Student: The target is a bacterial Pleckstrin homology domain-containing protein.

Target sequence: MNGEQIEHAYRLVRDAVLFTNRRPILIDKQGLFGKKVEYLSIPYKSVVRFSVESAGHFDLEAELKLWTSGMSNPIQKTFGKAVNIYEVQGLLAEYMGR

Starting minibinder sequence: EEESISFKFSLSTSSIADALVLAAFYFNKMNDDDDEEELEKKLKQAREKAEGQDSDEIVVVKVDIQ

Predicted structure:
């Protein structure tokens, strides 16, 4: 069995998104003082579709939405200008096509 | 502050618990907002709550170290 590896990591203000060869792992810092953290692992085969959309008047942000099997609402993450959203889009497309 | 980090290393693992522990470790390093004791507690909870779960399913793990 091939091992799993983290291939890309994106740090956001309170969140992070990690891409492994098997899944994105979405990290959400919750609660006061960061004492609560939620980890959400979504195998690429469970991603039904995704979208990337520029956000805000200045197009300085981009919003990623992931629709997953078994959930009615998409998961949303907002990326700021430090993140190349086209890279994120390309990674998702590649991993999902495997 | 936001950043993109691209790196690769291979894990000899098929366990979601190992993957989430590694994710928790990287997240802590990115934020640098816990001391060593708090980090240890977060990693322990992540492993315990992820242990035995199906790596082919959507998994949610909530760590709370109060």
């Amino acid at each position: 069995m091939n091992g799993e590896q983290i291939e890309h990591a994106y740090r956001l203000v309170r969140d992070a998104v990690l891409f492994t060869n098997r899944r994105p792992i979405l990290i959400d810092k919750q609660g006061l003082f960061g004492k609560k953290v939620e980890y959400l692992s979504i195998p690429y085969k469970s991603v039904v579709r995704f979208s990337v959309e520029s956000a805000g008047h200045f197009d300085l942000e981009a919003e990623l939405k992931l629709w997953t099997s078994g959930m009615s609402n998409p998961i949303q993450k907002t990326f700021g200008k430090a993140v190349n959203i086209y890279e994120v889009q390309g990674l998702l497309a590649e991993y999902m096509g495997r | 502050e936001e950043e993109s980090i691209s790196f690769k290393f291979s894990l000899s693992t098929s366990s979601i618990a190992d993957a989430l522990v590694l994710a928790a470790f990287y997240f802590n390093k990115m934020n640098d907002d816990d001391d060593e004791e708090e980090l240890e507690k977060k990693l322990k909870q992540a492993r315990e709550k992820a242990e035995g779960q199906d790596s082919d399913e959507i998994v949610v793990v909530k760590v709370d170290i109060q």

All structures, and all verdicts on whether a mutation helps, hurts or preserves binding, are computed rather than measured. What does E3Q/S4R/Y26F do to the binder?

Tutor: Predicted affinity is about unchanged, so the starting design remains the baseline, the best design so far and the one each variant is built on. Binder Q3 hydrogen bonds to target R11, but the salt bridges from binder E1 and E3 to that arginine are gone. R4 still rests against target Y10, and F26 against target I6. Unless the effects cancel, those salt bridges and the Y26 hydroxyl seem dispensable.

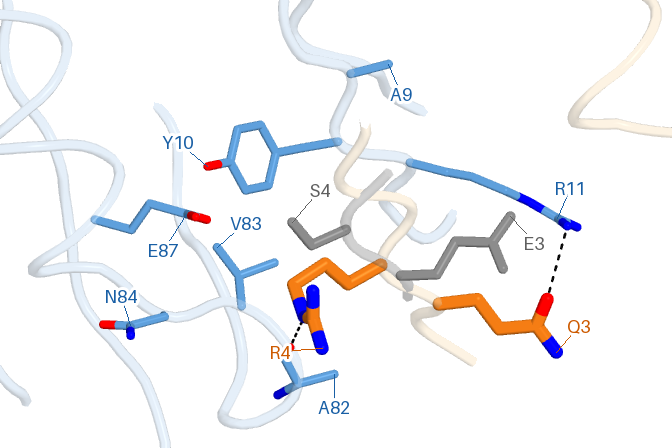
Binder mutations S4R and E3Q near target Y10, R11 and V83, with old side chains in gray, new ones in orange and target residues in blue. Dashes in these pictures mark polar contacts in a single prediction; the discussion ignores those that don't recur across predictions.

Student: What about A23L/K62Y?

Tutor: Predicted affinity falls sharply, and the variant cannot be placed reliably on the target. In the baseline, A23 in the binder's first helix sits against target I25, while K62 in its second strand only grazes target V37 and E38. Leucine may overfill the space under the helix, though the two mutations are not separated.

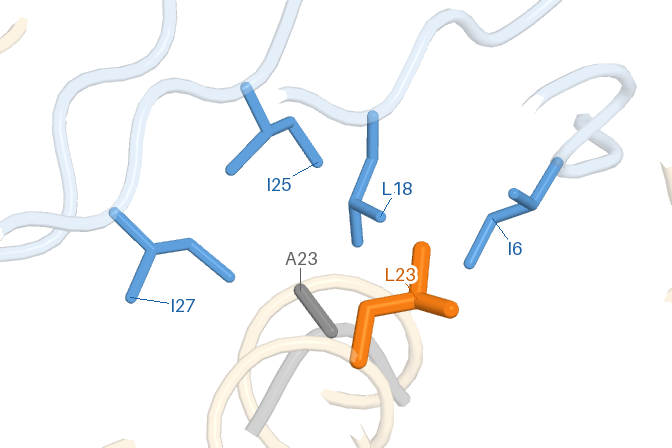
A23L, with the variant laid onto the baseline pose, beside target I6, L18, I25 and I27.

Student: How does L20D/L22F/F27K fare?

Tutor: It is a far poorer predicted binder, with no dependable bound structure. All three positions lie in the first helix, where L20 meets target I25, L22 meets target I6, and F27 covers target A16, I27, K29 and V37. Burying charges against this mostly hydrophobic surface is probably costly, although L22F could contribute too.

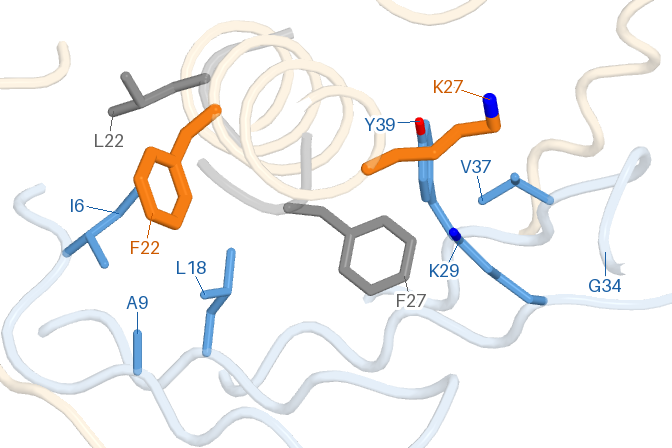
F27K and L22F with target I6, L18, K29, V37 and Y39.

Student: And V63W alone?

Tutor: Predicted affinity drops steeply, and the binding arrangement becomes uncertain. V63, in the binder's second strand, pairs its backbone with target V37 and sets its side chain against target Y39. Valine is compact and suits a strand, whereas tryptophan may be too bulky to let the backbones stay together.

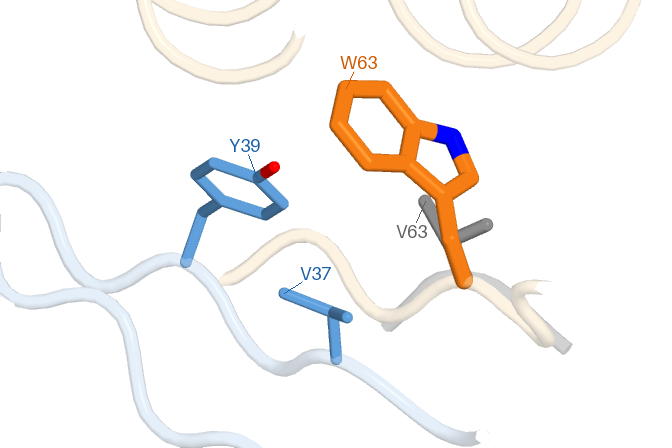
V63W beside target V37 and Y39.

Student: What happens with F9W/A23I/V59K?

Tutor: This is a much poorer predicted binder, without a trustworthy pose. In the baseline, loop residue F9 skims target Q5 and I6, A23 contacts target I25, and V59 in the second strand pairs with the backbone of target S41. Crowding at binder position 23 is again plausible, but either other mutation could be responsible.

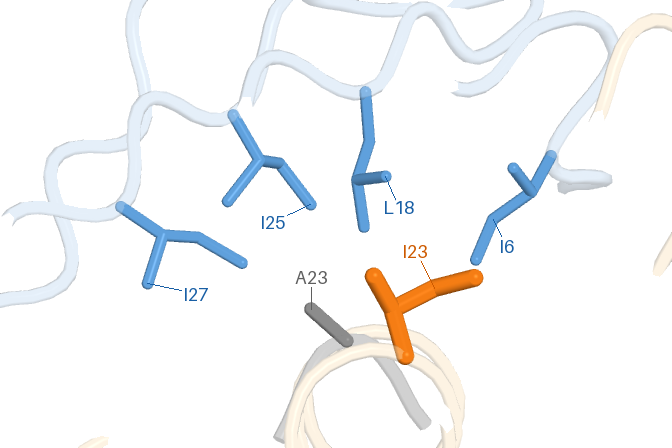
A23I, with the variant superposed on the baseline pose, near target I6, L18, I25 and I27.

Student: What does A19W do?

Tutor: It lowers predicted affinity greatly. Binder A19, in the first helix, only just reaches target E4 and I25. No reliable complex emerges to show what tryptophan does there, but its large, rigid rings may need more room than the site offers.

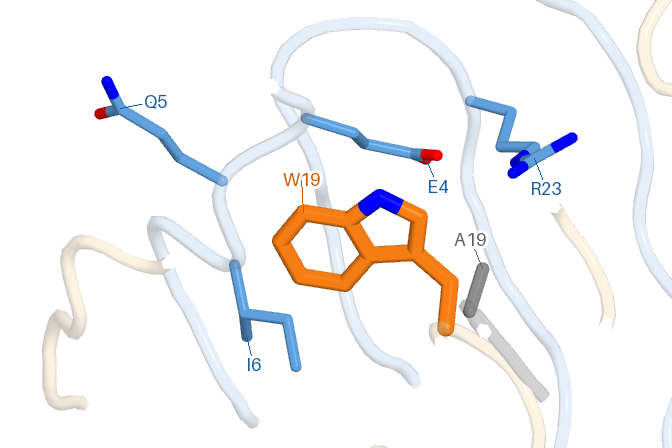
A19W with target E4, Q5, I6 and R23.

Student: And A19L?

Tutor: Predicted affinity rises, and this variant becomes the baseline. Where alanine hardly made contact, leucine nestles among target E4, T20, R23 and I25. It appears to fill a hollow that alanine leaves open and tryptophan cannot fit. Even charged residues such as glutamate and arginine have carbon stretches that can line such a hollow. The gain comes despite the loss of salt bridges from binder E1 to target R11 and binder E38 to target K35.

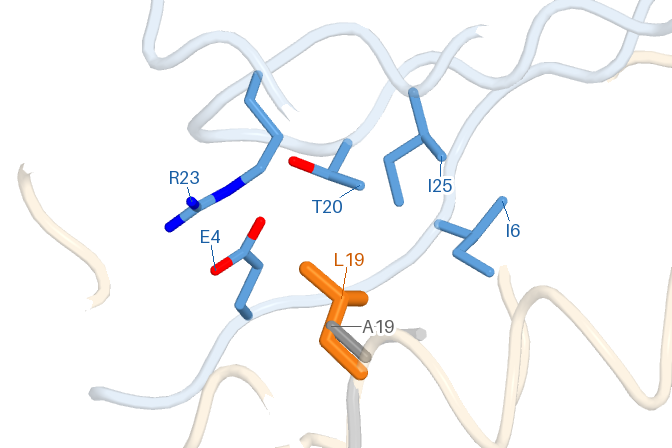
A19L among target E4, I6, T20, R23 and I25.

Student: What does E1N/T13V/S55P do on top of that?

Tutor: It gives a better predicted binder, and all three loop mutations are carried forward. N1 makes a backbone hydrogen bond to target R11, which E1 only brushed. V13 keeps the backbone pairing with target E4, trading threonine's additional hydrogen bond for close packing. P55 retains the backbone hydrogen bond to target R23 and adds contact with target M1. Extra nonpolar contact may help, but no single mutation can be credited.

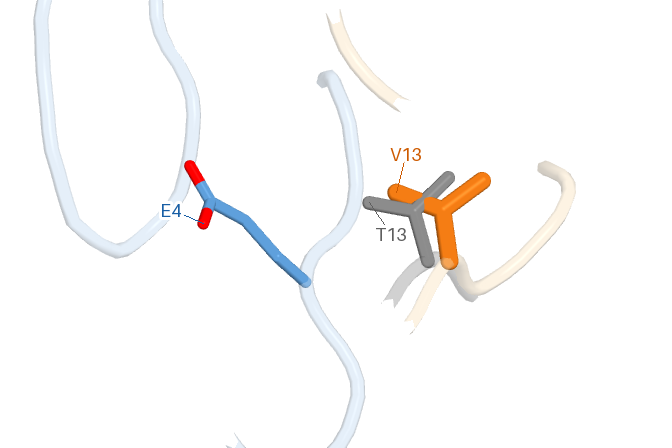
T13V next to target E4.

Student: How about I16L/A24V?

Tutor: Predicted affinity rises again, so both first-helix mutations join the baseline. L16, like isoleucine before it, has only slight contact with target R23 and S41. V24 leans on target Y39 as alanine did, and binder A23 now meets that ring too. Meanwhile, binder V61 loses its packing there, and binder S12 loses a hydrogen bond to target Q5. The helix may sit more snugly on the tyrosine, though each mutation's share is unknown.

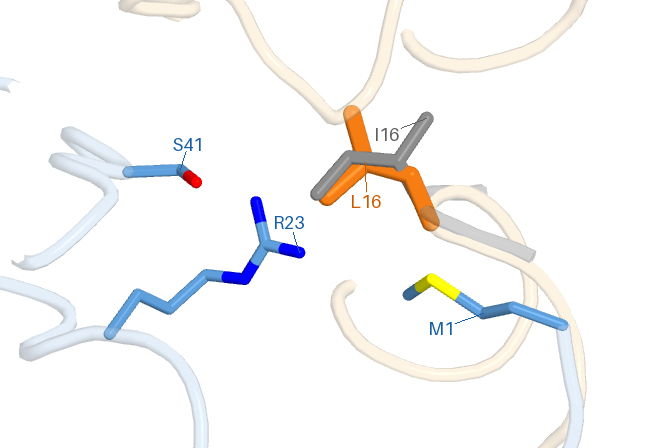
I16L near target M1, R23 and S41.

Student: What comes of S15F/L19M/D64Q?

Tutor: A large fall in predicted affinity, with no well-defined complex. In the baseline, L19 is surrounded by target E4, I6, T20, R23 and I25, loop residue S15 grazes target M1, and D64 in the second strand lies against target K36. Flexible methionine may fill the hollow less well than leucine, but added bulk at 15 or the lost charge at 64 could also matter.

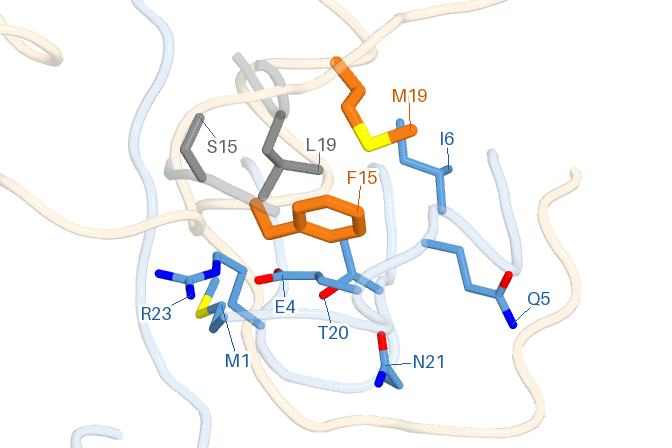
L19M and S15F, with the variant laid onto the baseline pose, near target M1, E4, I6, T20 and R23.

Student: And F7Q/A23M/F27I?

Tutor: That is a far poorer predicted binder. F7, in the binder's first strand, lay along target I6 through A9 and paired with the backbone of target E7, whereas glutamine scarcely makes contact. M23 reaches target L18 and I27 in place of I25. Isoleucine at binder position 27 keeps only target I27 from the broad patch that phenylalanine covered. Binder E2 and E3 also lose hydrogen bonds to target G80 and R11. Removing both aromatic rings is a likely cause, though the methionine may share the blame.

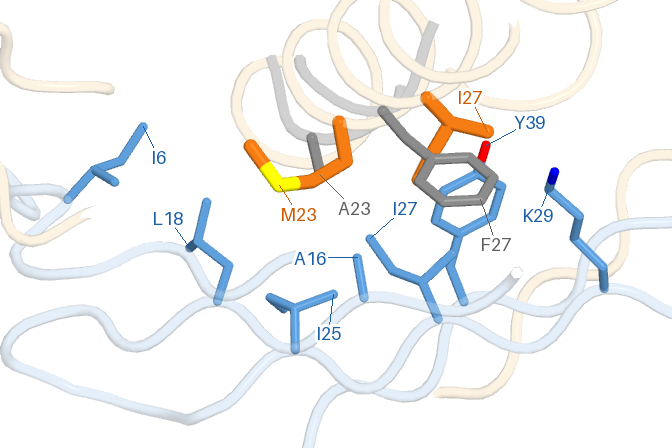
F27I and A23M with target A16, L18, I25, I27, K29 and Y39.

Student: What about V13T/A23W/V63Y?

Tutor: Predicted affinity falls a long way, and no credible pose remains. Position 13, beside target E4, simply returns to its starting threonine. The other mutations put large rings where A23 fitted against target I25 and Y39, and V63 against the same tyrosine. Crowding would fit every variant at these two positions, although A23 is never changed alone.

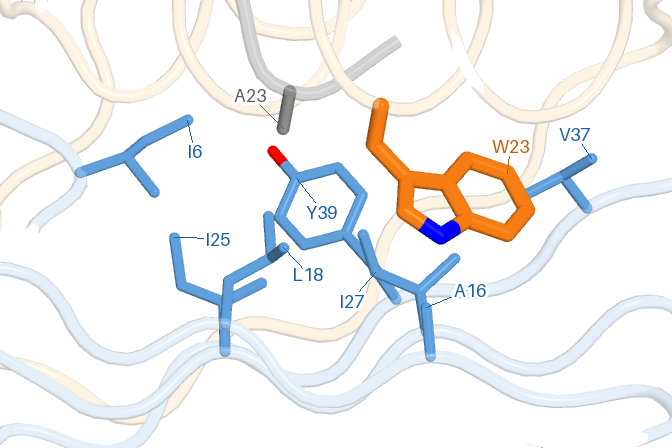
A23W among target L18, I25, I27, V37 and Y39.

Student: How does V61Y do?

Tutor: It makes a much poorer predicted binder, whose placement is unresolved. Binder V61 hydrogen bonds to target Y39, backbone to backbone, in the middle of the second strand. Tyrosine has the same backbone groups, so its larger side chain presumably obstructs the pairing.

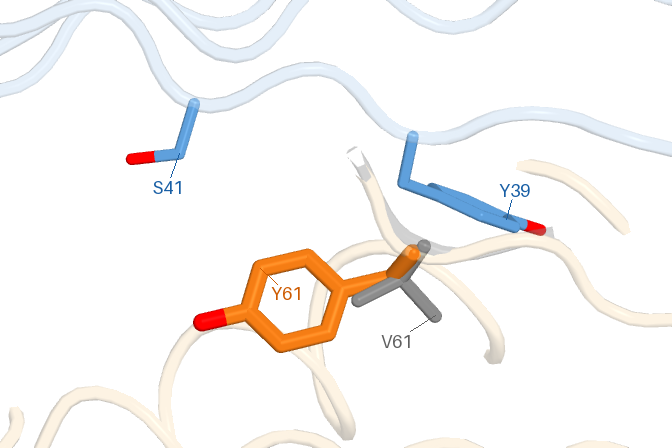
V61Y beside target Y39 and S41.

Student: What is the effect of E3A?

Tutor: Predicted affinity holds about steady, and the baseline keeps E3. That first-strand glutamate lies against target R11 and pairs with its backbone, while alanine has only glancing contact. As the variant containing E3Q also suggests, this side chain seems to contribute little.

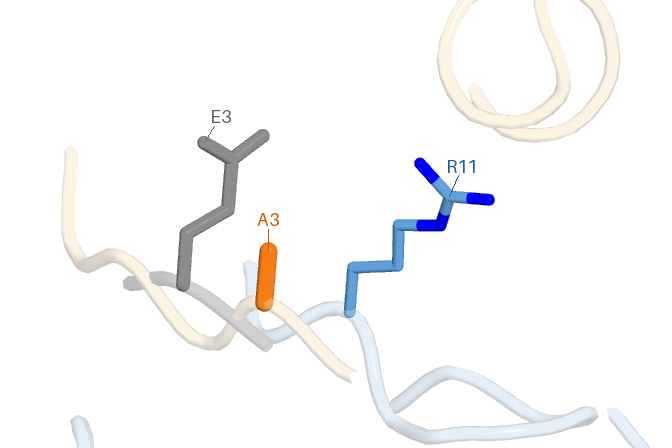
E3A beside target R11, with the old binder laid onto the new pose.

Student: And N31E?

Tutor: There is no clear change in predicted affinity, so it is not kept. N31, in the first helix, hardly reaches target K29, whereas glutamate lies against it and forms a salt bridge. However, binder F7 loses packing with target I6 and H8, and binder F27 with target D15. Those losses may offset the gain, or the salt bridge may be worth little in competition with water.

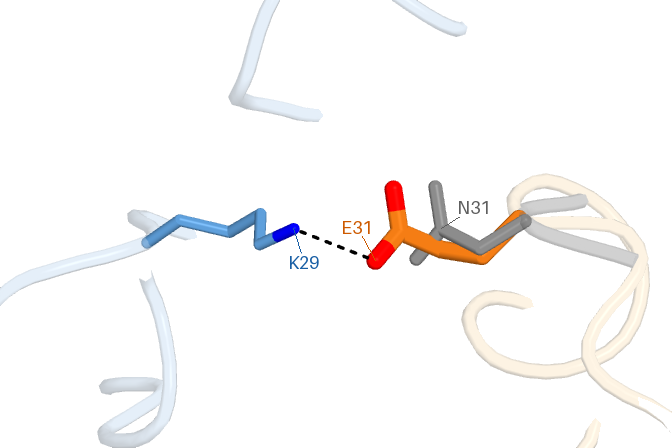
N31E next to target K29.

Student: What happens with I5V/V60H?

Tutor: Predicted affinity falls. I5 paired with the backbone of target A9, but V5 is only loosely in touch, and binder F7 takes over that pairing. Binder E2 and E3 lose their hydrogen bonds to target G80 and R11, suggesting that the first strand has slipped. In the second strand, H60 swaps valine's packing against target E38 for a hydrogen bond and also contacts target L40. The slip may explain the loss, but neither mutation is isolated.

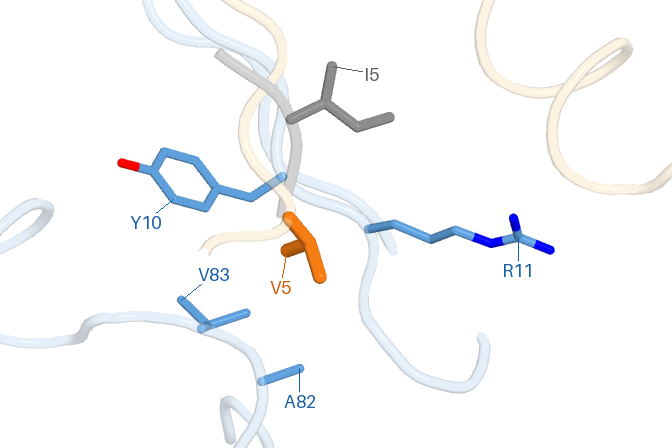
I5V near target Y10, R11, A82 and V83, with the old binder superposed on the new pose.

Student: How about L22Y?

Tutor: It is a poorer predicted binder. Tyrosine keeps leucine's contact with target I6 and adds target L18, but the first strand changes partners: binder I5 now pairs with target R11, and binder F7 with target A9. Binder E3 loses its backbone pairing, and E2 lets go of target L12 and G80. The larger helix residue seems to displace the neighbouring strand, so a local gain in contact can cost more elsewhere.

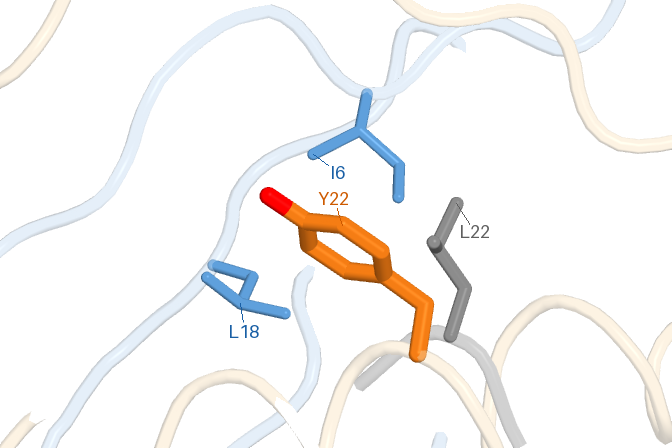
L22Y with target I6 and L18.

Student: What does D56Q/I58N/I65Y do?

Tutor: Predicted affinity falls, and the baseline stands. In the loop before the second strand, I58 rested against target I42, S46 and T68. Asparagine keeps the I42 contact and hydrogen bonds to S46, but loses T68. Q56 gains a hydrogen bond to target K45, which aspartate only brushed, and Y65 adds packing to the existing backbone bond with target K35. Farther off, binder F7 and Y26 lose contact with target H8 and I6, respectively. The new polar contacts may not repay the loss of hydrophobic I58, though that mutation is not isolated.

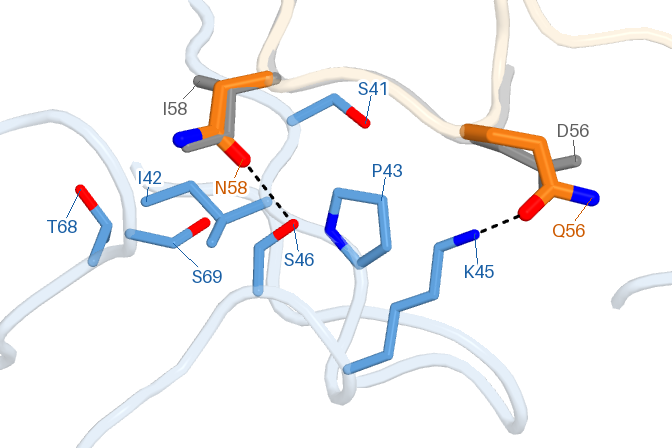
I58N and D56Q near target I42, K45, S46 and T68.

Student: Which design is best overall?

Tutor: The one carrying E1N/T13V/I16L/A19L/A24V/S55P. It is a far better predicted binder than the start, and its interface is modelled with confidence.

Final sequence: NEESISFKFSLSVSSLADLLVLAVFYFNKMNDDDDEEELEKKLKQAREKAEGQDPDEIVVVKVDIQ

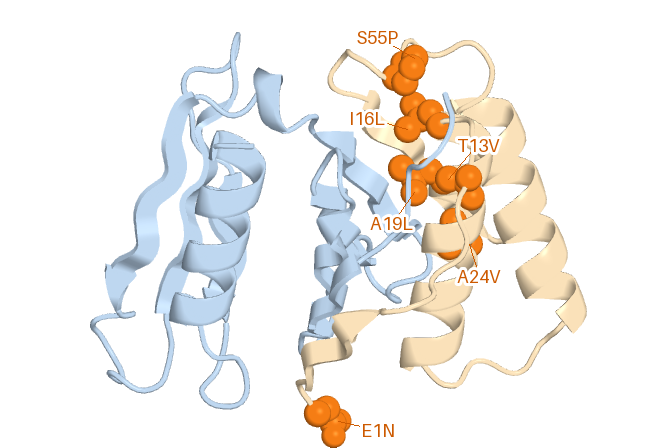
The whole final complex, with the target in pale blue, the binder in pale orange and side chains that differ from the start as orange spheres.

Student: So what does this target want from a binder?

Tutor: The predictions favor two strands paired with the target's backbone, plus a helix covering its hydrophobic face. Binder positions 3, 5 and 7 pair with target R11, A9 and E7, while 59, 61, 63 and 65 pair with target S41, Y39, V37 and K35. Compact valines suit 61 and 63.

On the helix, the clearest preference is a medium-sized hydrophobic residue, leucine, at 19, with leucine also preferred over tyrosine at 22. Less directly, the combined variants support a small residue at 23, phenylalanine at 7 and 27, and aliphatic side chains at 20, 24 and 58.

The predictions argue against large rings at 19, 61 and 63, and probably against charges on the helix's buried face or mutations that shift the first strand. Salt bridges at the edges show little benefit, so the priority is nonpolar side chains that fit closely while leaving both strand pairings intact.